Side-chain replacements in a minibinder against elongation factor Tu

The starting design was an 86-residue helical minibinder, modelled with its first two helices against the strands and adjoining loops of elongation factor Tu from Variovorax sp.

Target sequence, possibly a single domain of the protein: MLTTLTTDTVVPDIVVELRLLPTSRGGRMSPIRRGEYRAVFGVEGQYFSCRLFVSMPDGMAPGEVAHFGVQFLVPQVALPFFGVGTRFTLWDHRTIGRGVVLGVPGR

Starting design: MTRFEQYISDAEWLLRMLRETPDDPKFAGAHASEAFDVLLGAAKLKEDKELTRQIAELAIETYTAAGYDVAVVAKKIEAVIEALQK

The two are predicted to dock like this:
Amino acid sequence: MLTTLTTDTVVPDIVVELRLLPTSRGGRMSPIRRGEYRAVFGVEGQYFSCRLFVSMPDGMAPGEVAHFGVQFLVPQVALPFFGVGTRFTLWDHRTIGRGVVLGVPGR
Amino acid sequence: MTRFEQYISDAEWLLRMLRETPDDPKFAGAHASEAFDVLLGAAKLKEDKELTRQIAELAIETYTAAGYDVAVVAKKIEAVIEALQK
């Protein structure tokens, strides 16, 4: 994967639907803030760190569902575990949500 | 942000995660493994063959150790981050 010298236009490693647990079910106490967010996806007992961008002005609140392009910190290790339809857990020090892979752009 | 700067930022985040959540050895193992892979990428980008070799050796030692200490591994990762920025 490459970045440009002036502006990064990056094809994501995967496209996902994320669902945050409500606070009442152990989810976050506050929204994920707008901007870059780093977290961990869990699948098959393995854990893979990633980045995504929350574009919603008010962030992403507990209980919400949204779609994201996701970049793994180490995509070559992570990608074999994520195909279309793969279900995974979302971790930020603890399980805060779940997701499903919608697409793998493959570039 | 340059690709090198992104690698360093990712490694620093992984080091912080390793130090903040050492009580879950599965996450600690994953974060340590990812940190060495990210740092290896950074060293290769700089075309620093000696540091590349040293990082690969440190990663293998860490992965194959019969016992390891998260604090010791974190110090190794920290030292490599510092070396890359000289």

On the binder's first helix, Asp10 formed salt bridges with target Arg38 and Arg51, while Trp13 and Leu14 lay against target Leu73. On the second, Lys26 and Phe27 met target Tyr47, and Glu34 hydrogen-bonded to target Ser49. Every verdict on binding was computed from a predicted structure, and nothing was measured.

1. The first design combined Q6N/K26R/E34Q. Binder Gln6 had rested on target Arg51, Lys26 had bonded to the backbone of target Gly45, and Glu34 to both the backbone and side chain of target Ser49. Together the replacements were expected to reduce affinity greatly, and the start remained the running best. Asn6 left Arg51, Arg26 lost the Gly45 bond, and Gln34 bonded only to target backbone, at Tyr47 and Ser49. New contacts from binder His31 to target Val40 and Ser49 apparently did not compensate, though no single replacement could be blamed.

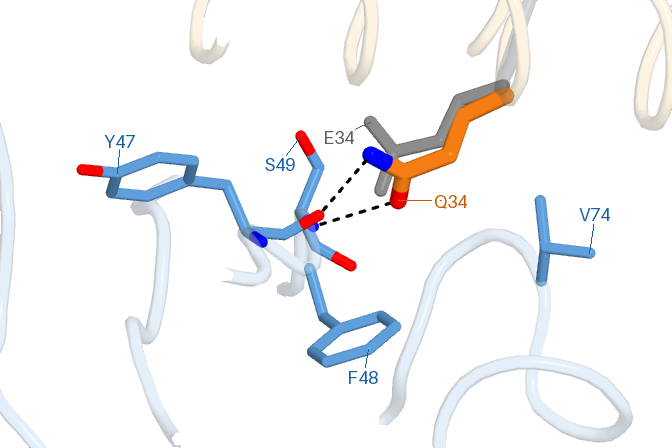
E34Q beside target Tyr47, Phe48, Ser49 and Val74, with the old side chain gray, the new one orange and target residues blue. Only one of the repeated predictions is pictured each time, with dashes for its possible hydrogen bonds; the discussion ignores those that don't recur across predictions.

2. Q6R alone replaced the first-helix glutamine that lay against target Arg51. This design was expected to be a stronger binder and became the running best. Arg6 kept that contact and added a salt bridge to target Glu36. Pairing the long, positive side chain with this carboxylate probably outweighed its closeness to the like charges of target Arg38 and Arg51.

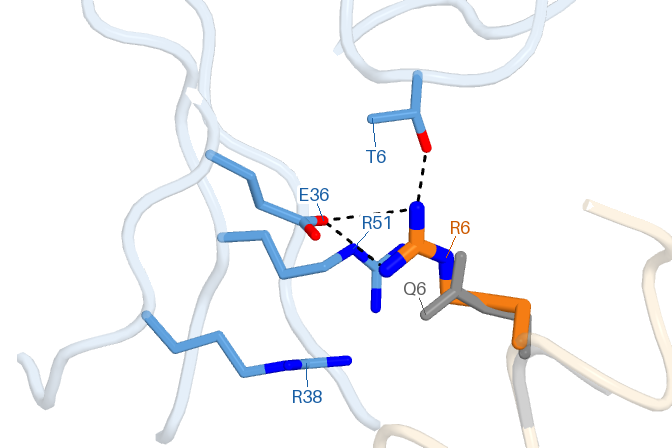
Q6R with target Glu36, Arg38 and Arg51.

3. F27L, in the second helix, removed a ring that touched target Val40, Tyr47 and Trp91. The replacement was expected to enhance affinity and was carried forward with Q6R. Leu27 retained only the Tyr47 contact, and binder Ala30 lost its own contact with that tyrosine, while binder Lys26 regained the bond to target Gly45 seen at the start. A smaller side chain may have let the helix settle differently, but the contacts did not clearly explain the gain.

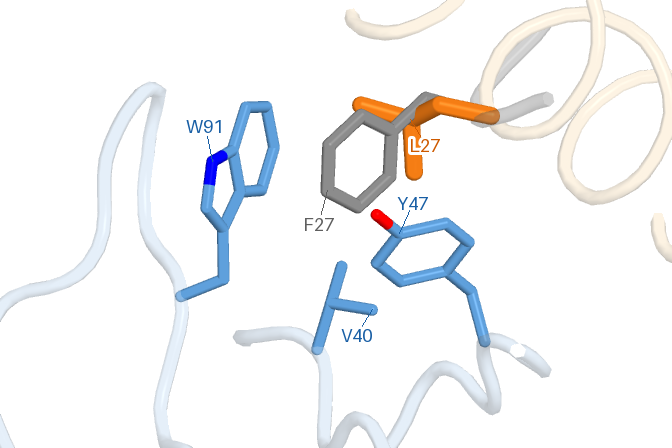
F27L among target Val40, Tyr47 and Trp91.

4. Q85E altered a fourth-helix glutamine that had no consistent contact with the target. Affinity was expected to stay about the same, and the replacement was not kept. Glu85 likewise found no partner, so its added charge was probably too remote to matter.

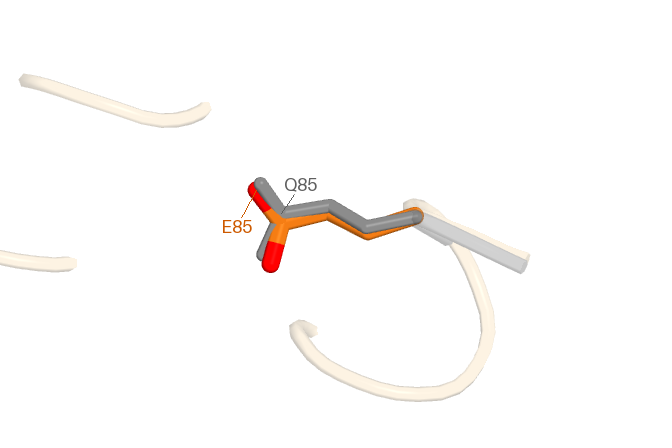
Q85E, with no target residue near enough to be drawn.

5. R6E reversed the charge of the binder residue that paired with target Glu36 and leaned on Arg51. The result was expected to be a weaker binder, so Arg6 stayed. Glu6 made no salt bridge and only grazed Arg51. Although two target arginines lay nearby, the acid apparently could not use them to make up for the lost pairing.

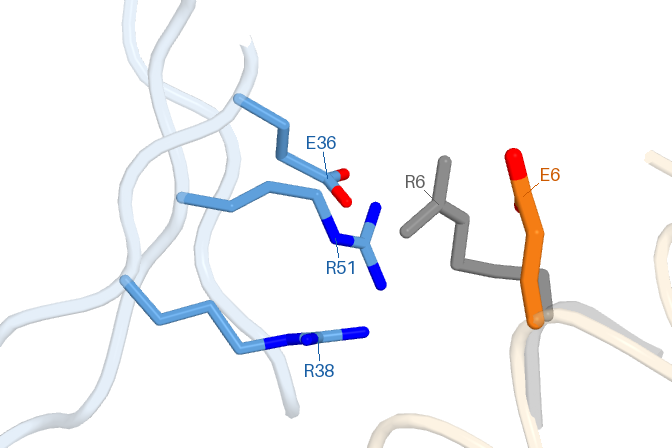
R6E near target Glu36, Arg38 and Arg51.

6. V38R replaced a second-helix valine that lightly touched target Leu73 and Val74. It was expected to reduce affinity sharply and was set aside. The binder could no longer be placed reliably on the target, leaving no new contacts to interpret. A long, charged side chain plausibly fitted poorly beside this nonpolar patch, where it would have to shed water.

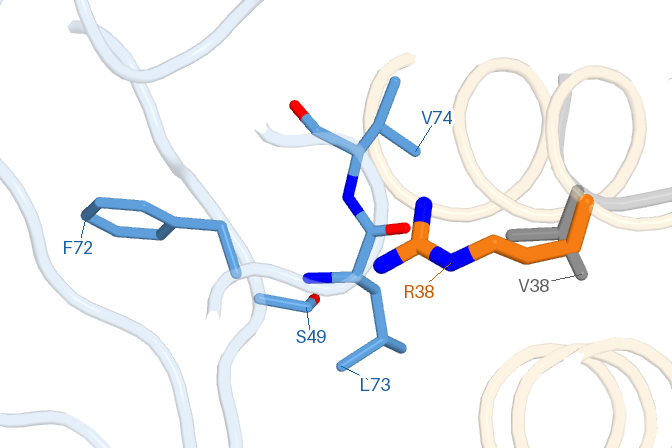
V38R laid onto the earlier design's pose, near target Ser49, Phe72, Leu73 and Val74.

7. S9W put tryptophan in place of the first-helix serine that hydrogen-bonded to target Arg38. A weaker binder was expected, and the serine was retained. Trp9 bonded to the same arginine through its backbone, but its ring gained no packing. The small polar residue seemed better suited to this charged part of the surface.

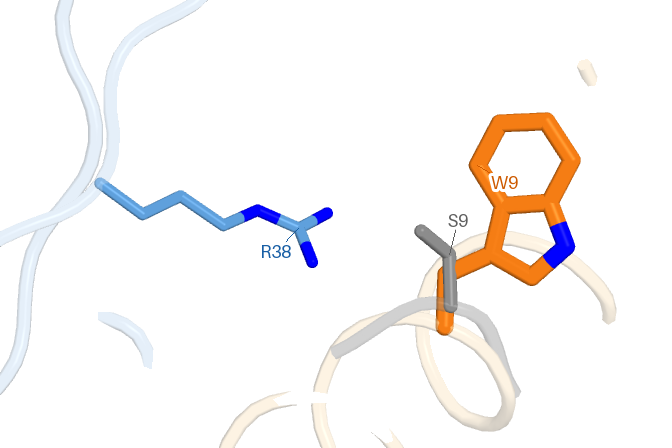
S9W next to target Arg38.

8. E20D/E34W/V38A spanned both interface helices. Binder Glu20 had hydrogen-bonded to target His93, Glu34 had held target Ser49, and Val38 had brushed target Leu73 and Val74. The combination was expected to be a much weaker binder and was dropped. No dependable binding arrangement emerged. Tryptophan could not have reproduced the carboxylate's bonding at position 34, a plausible cause, although the three effects were not separated.

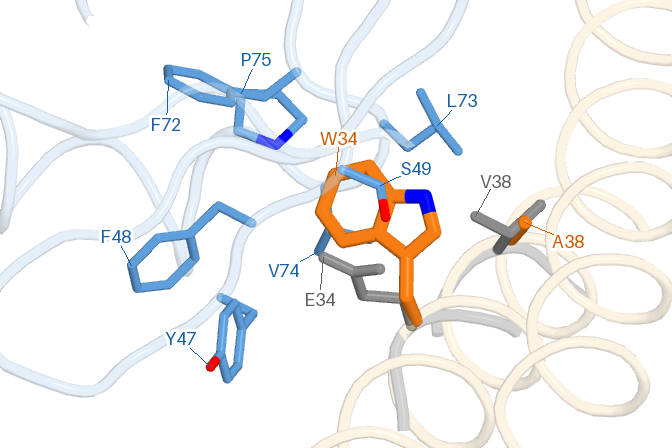
E34W/V38A overlaid on the earlier design's pose, with target Tyr47, Ser49, Leu73 and Val74.

9. R6F exchanged the binder's partner for target Glu36 for an uncharged aromatic ring. This was expected to reduce affinity greatly, leaving the running best unchanged. Phe6 lay against target Leu5, Thr7 and Arg51. Neither that packing nor relief from the neighbouring positive charges appeared to repay the loss of the salt bridge.

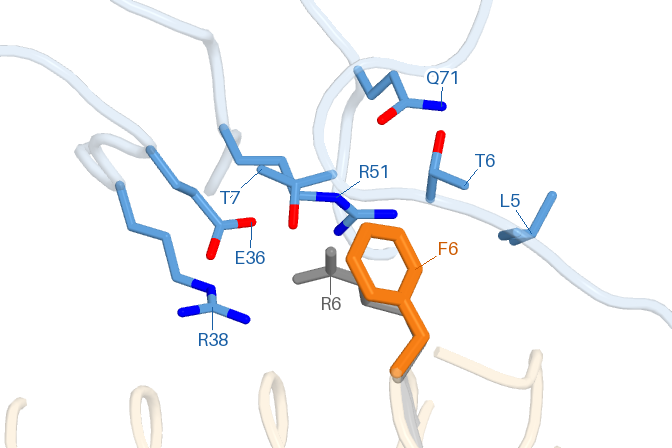
R6F with target Leu5, Thr7, Glu36, Arg38 and Arg51.

10. R6D placed a short acid where binder Arg6 had reached target Glu36 and Arg51. The design was expected to be a far weaker binder and was discarded. Like glutamate, Asp6 lost the salt bridge and scarcely reached Arg51. Its shorter reach may have mattered, but the contacts did not show why it fared worse than glutamate.

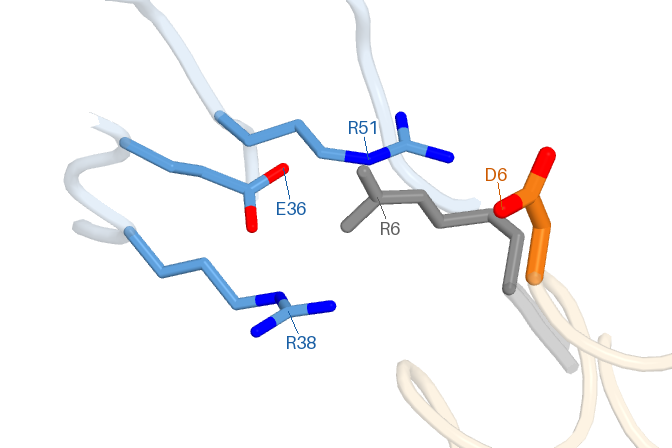
R6D beside target Glu36, Arg38 and Arg51.

11. R6W/D10F/K26H replaced three charged binder residues. Arg6 had paired with target Glu36, Asp10 with target Arg38 and Arg51, and Lys26 had bonded to target Gly45. The set was expected to reduce affinity severely and was not adopted. The binder's position on the target became uncertain. Trading the first helix's salt bridges for two bulky rings was a likely cause, though the share of each replacement remained unknown.

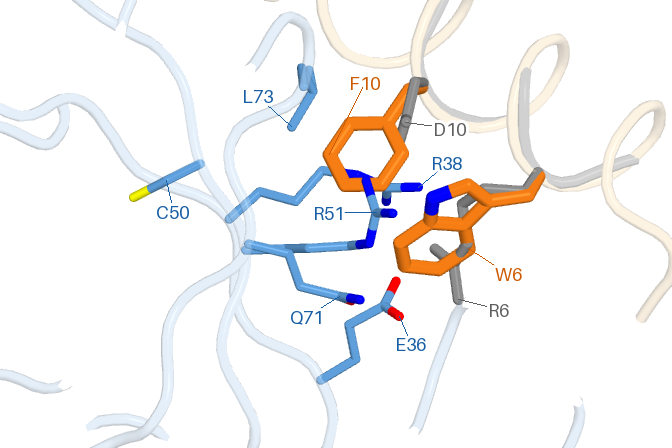
R6W/D10F laid onto the earlier design's pose, near target Glu36, Arg38, Arg51 and Leu73.

12. R3W changed an arginine near the start of the first helix that had no lasting target contact. It was expected to leave affinity essentially unchanged and was not carried forward. Trp3 nevertheless touched target Leu5, Thr7 and Val10 and made a backbone-to-backbone hydrogen bond with Leu5. Binder Met1 and Arg6 also engaged target Thr7. The target's N-terminal stretch may be flexible, in which case the cost of ordering it could have cancelled these additions.

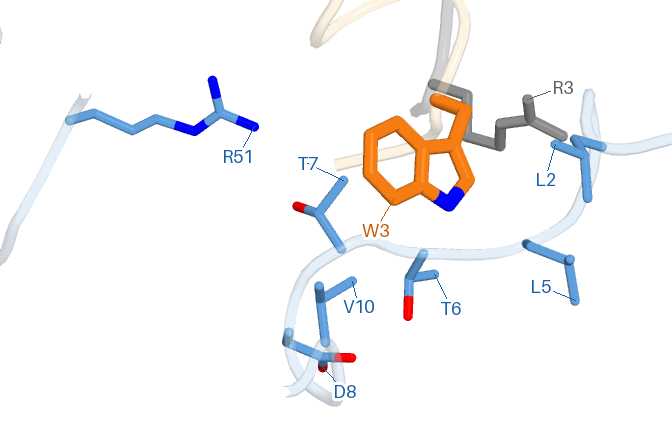
R3W alongside target Leu5, Thr7 and Val10.

13. E34K reversed the charge of the second-helix glutamate that bonded to target Ser49 and rested against Val74. A much weaker binder was expected, so Glu34 was kept. The prediction gave no trustworthy placement. Lysine's amino group cannot accept hydrogen bonds as a carboxylate does, which suggested that the link to Ser49 helped to anchor this helix.

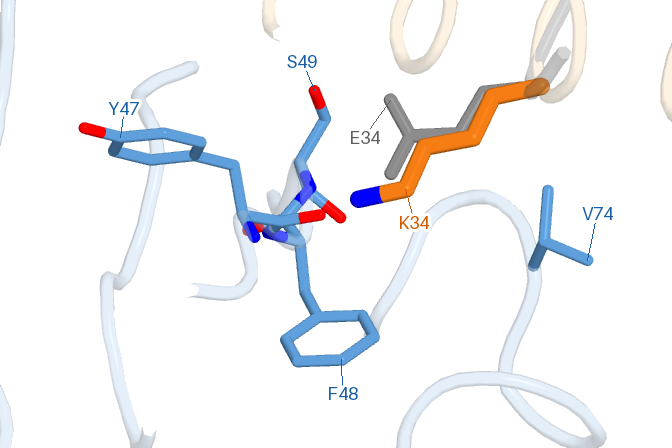
E34K overlaid on the earlier design's pose, with target Tyr47, Phe48, Ser49 and Val74.

14. R3K preserved the positive charge of binder Arg3, which had no regular partner on the target. The design was expected to bind about as well as the running best and did not displace it. Lys3 also stayed free of the target, consistent with a position that contributed little.

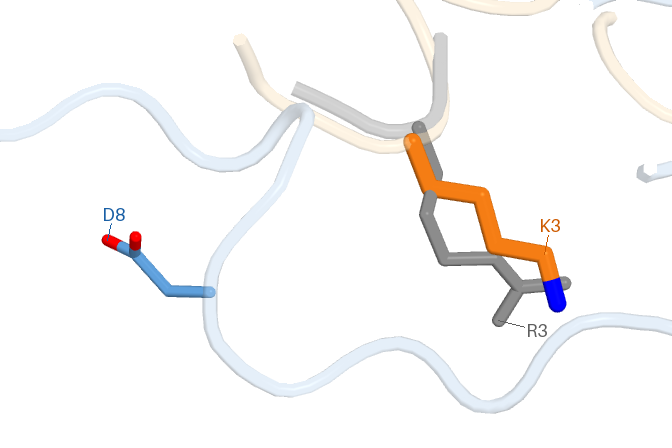
R3K near target Asp8.

15. R3Y introduced tyrosine in place of the same unengaged binder arginine. No appreciable change in affinity was expected, and Arg3 remained. Tyr3 rested on target Thr7. As with tryptophan, contact with the target's N-terminal stretch seemed to bring no net benefit.

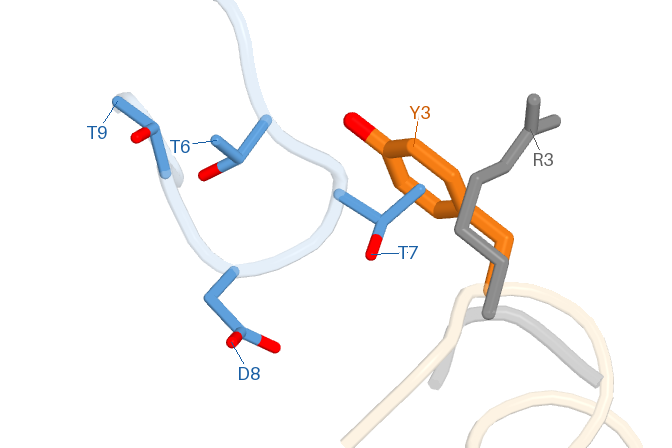
R3Y with target Thr6, Thr7, Asp8 and Thr9.

16. R6Y substituted a hydroxyl-bearing ring for the binder arginine that bridged to target Glu36. This replacement was expected to reduce affinity and was left out. Tyr6 still lay against target Arg51 but could not form the salt bridge, the probable reason for the decline. The contacts did not explain why the penalty was milder than with phenylalanine.

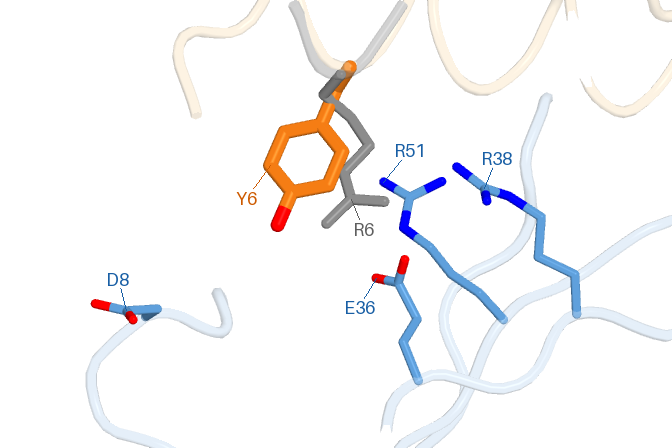
R6Y among target Asp8, Glu36, Arg38 and Arg51.

17. K26T shortened the second-helix residue that bonded to the backbone of target Gly45 and touched Tyr47. Affinity was expected to be much the same, and the running best kept its lysine. Thr26 gave up the hydrogen bond while holding the Tyr47 contact, which implied that the bond to this target loop was worth little.

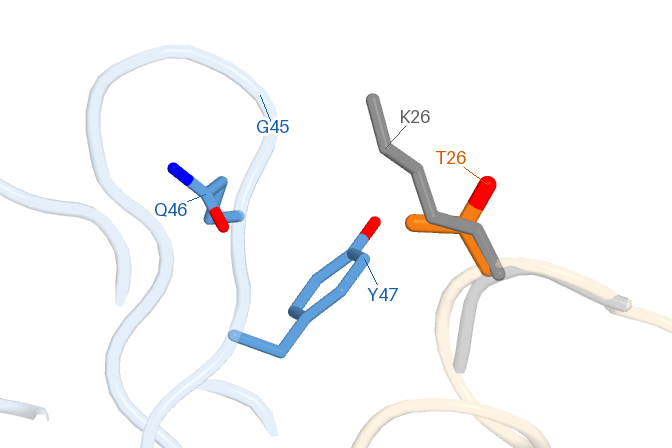
K26T beside target Gly45, Gln46 and Tyr47.

18. E20D/P25E/H31F changed one residue in the first helix and two in the second. Binder Glu20 had bonded to target His93, Pro25 had no persistent contact, and His31 had only skimmed target Val40 and Ser49. The combination was expected to enhance affinity and became the running best. Phe31 settled against target Val40 and Trp91, and binder Met17 and Thr21 also gained contact with Trp91. Asp20 kept the His93 bond and added packing there, while Glu25 stayed clear of the target. Fuller cover of the nonpolar patch was a plausible reason, but none of the three replacements was tested alone.

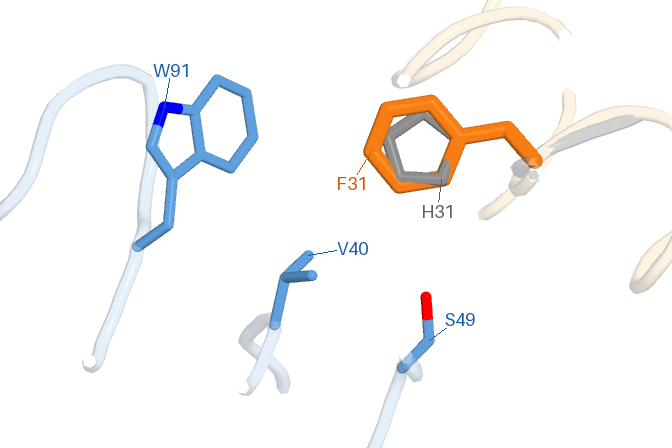
H31F with target Val40, Ser49 and Trp91.

The best design overall was design 18, which carried Q6R/E20D/P25E/F27L/H31F. It was expected to be a much stronger binder than the start, and its interface was predicted with confidence.

Final design: MTRFERYISDAEWLLRMLRDTPDDEKLAGAFASEAFDVLLGAAKLKEDKELTRQIAELAIETYTAAGYDVAVVAKKIEAVIEALQK

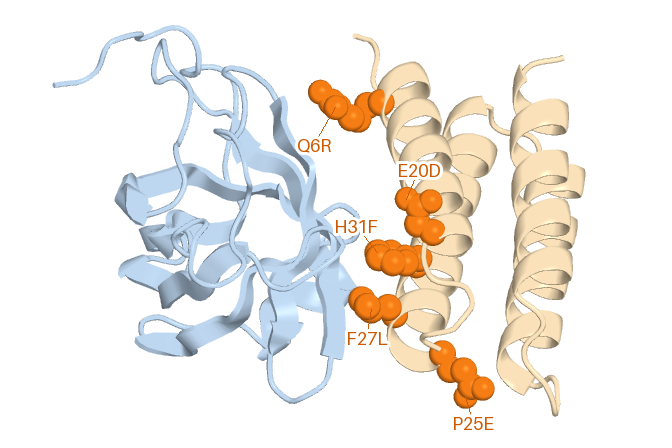
The whole final complex, with the target pale blue, the binder pale orange and side chains that differ from the start as orange spheres.

Against the target's charged strands, the predictions favored complementary charges on the binder's first helix: Arg6 for target Glu36, and Asp10 for target Arg38 and Arg51, with a small polar Ser9 alongside. Binder Trp13 and Leu14 covered target Leu73, although neither they nor Asp10 were tested individually. On the second helix, the favored arrangement paired the hydrogen-bond acceptor Glu34 with target Ser49 and set nonpolar Leu27 and Phe31 over target Val40, Tyr47 and Trp91. Support for Phe31, and for binder Asp20 at target His93, came only from a combined design.

The predictions disfavored acidic or aromatic residues at binder position 6, tryptophan at 9, lysine at 34 and arginine at 38. Binder positions 3, 26 and 85 tolerated the single replacements tried, and extra contact with the target's N-terminal stretch brought no expected gain in affinity.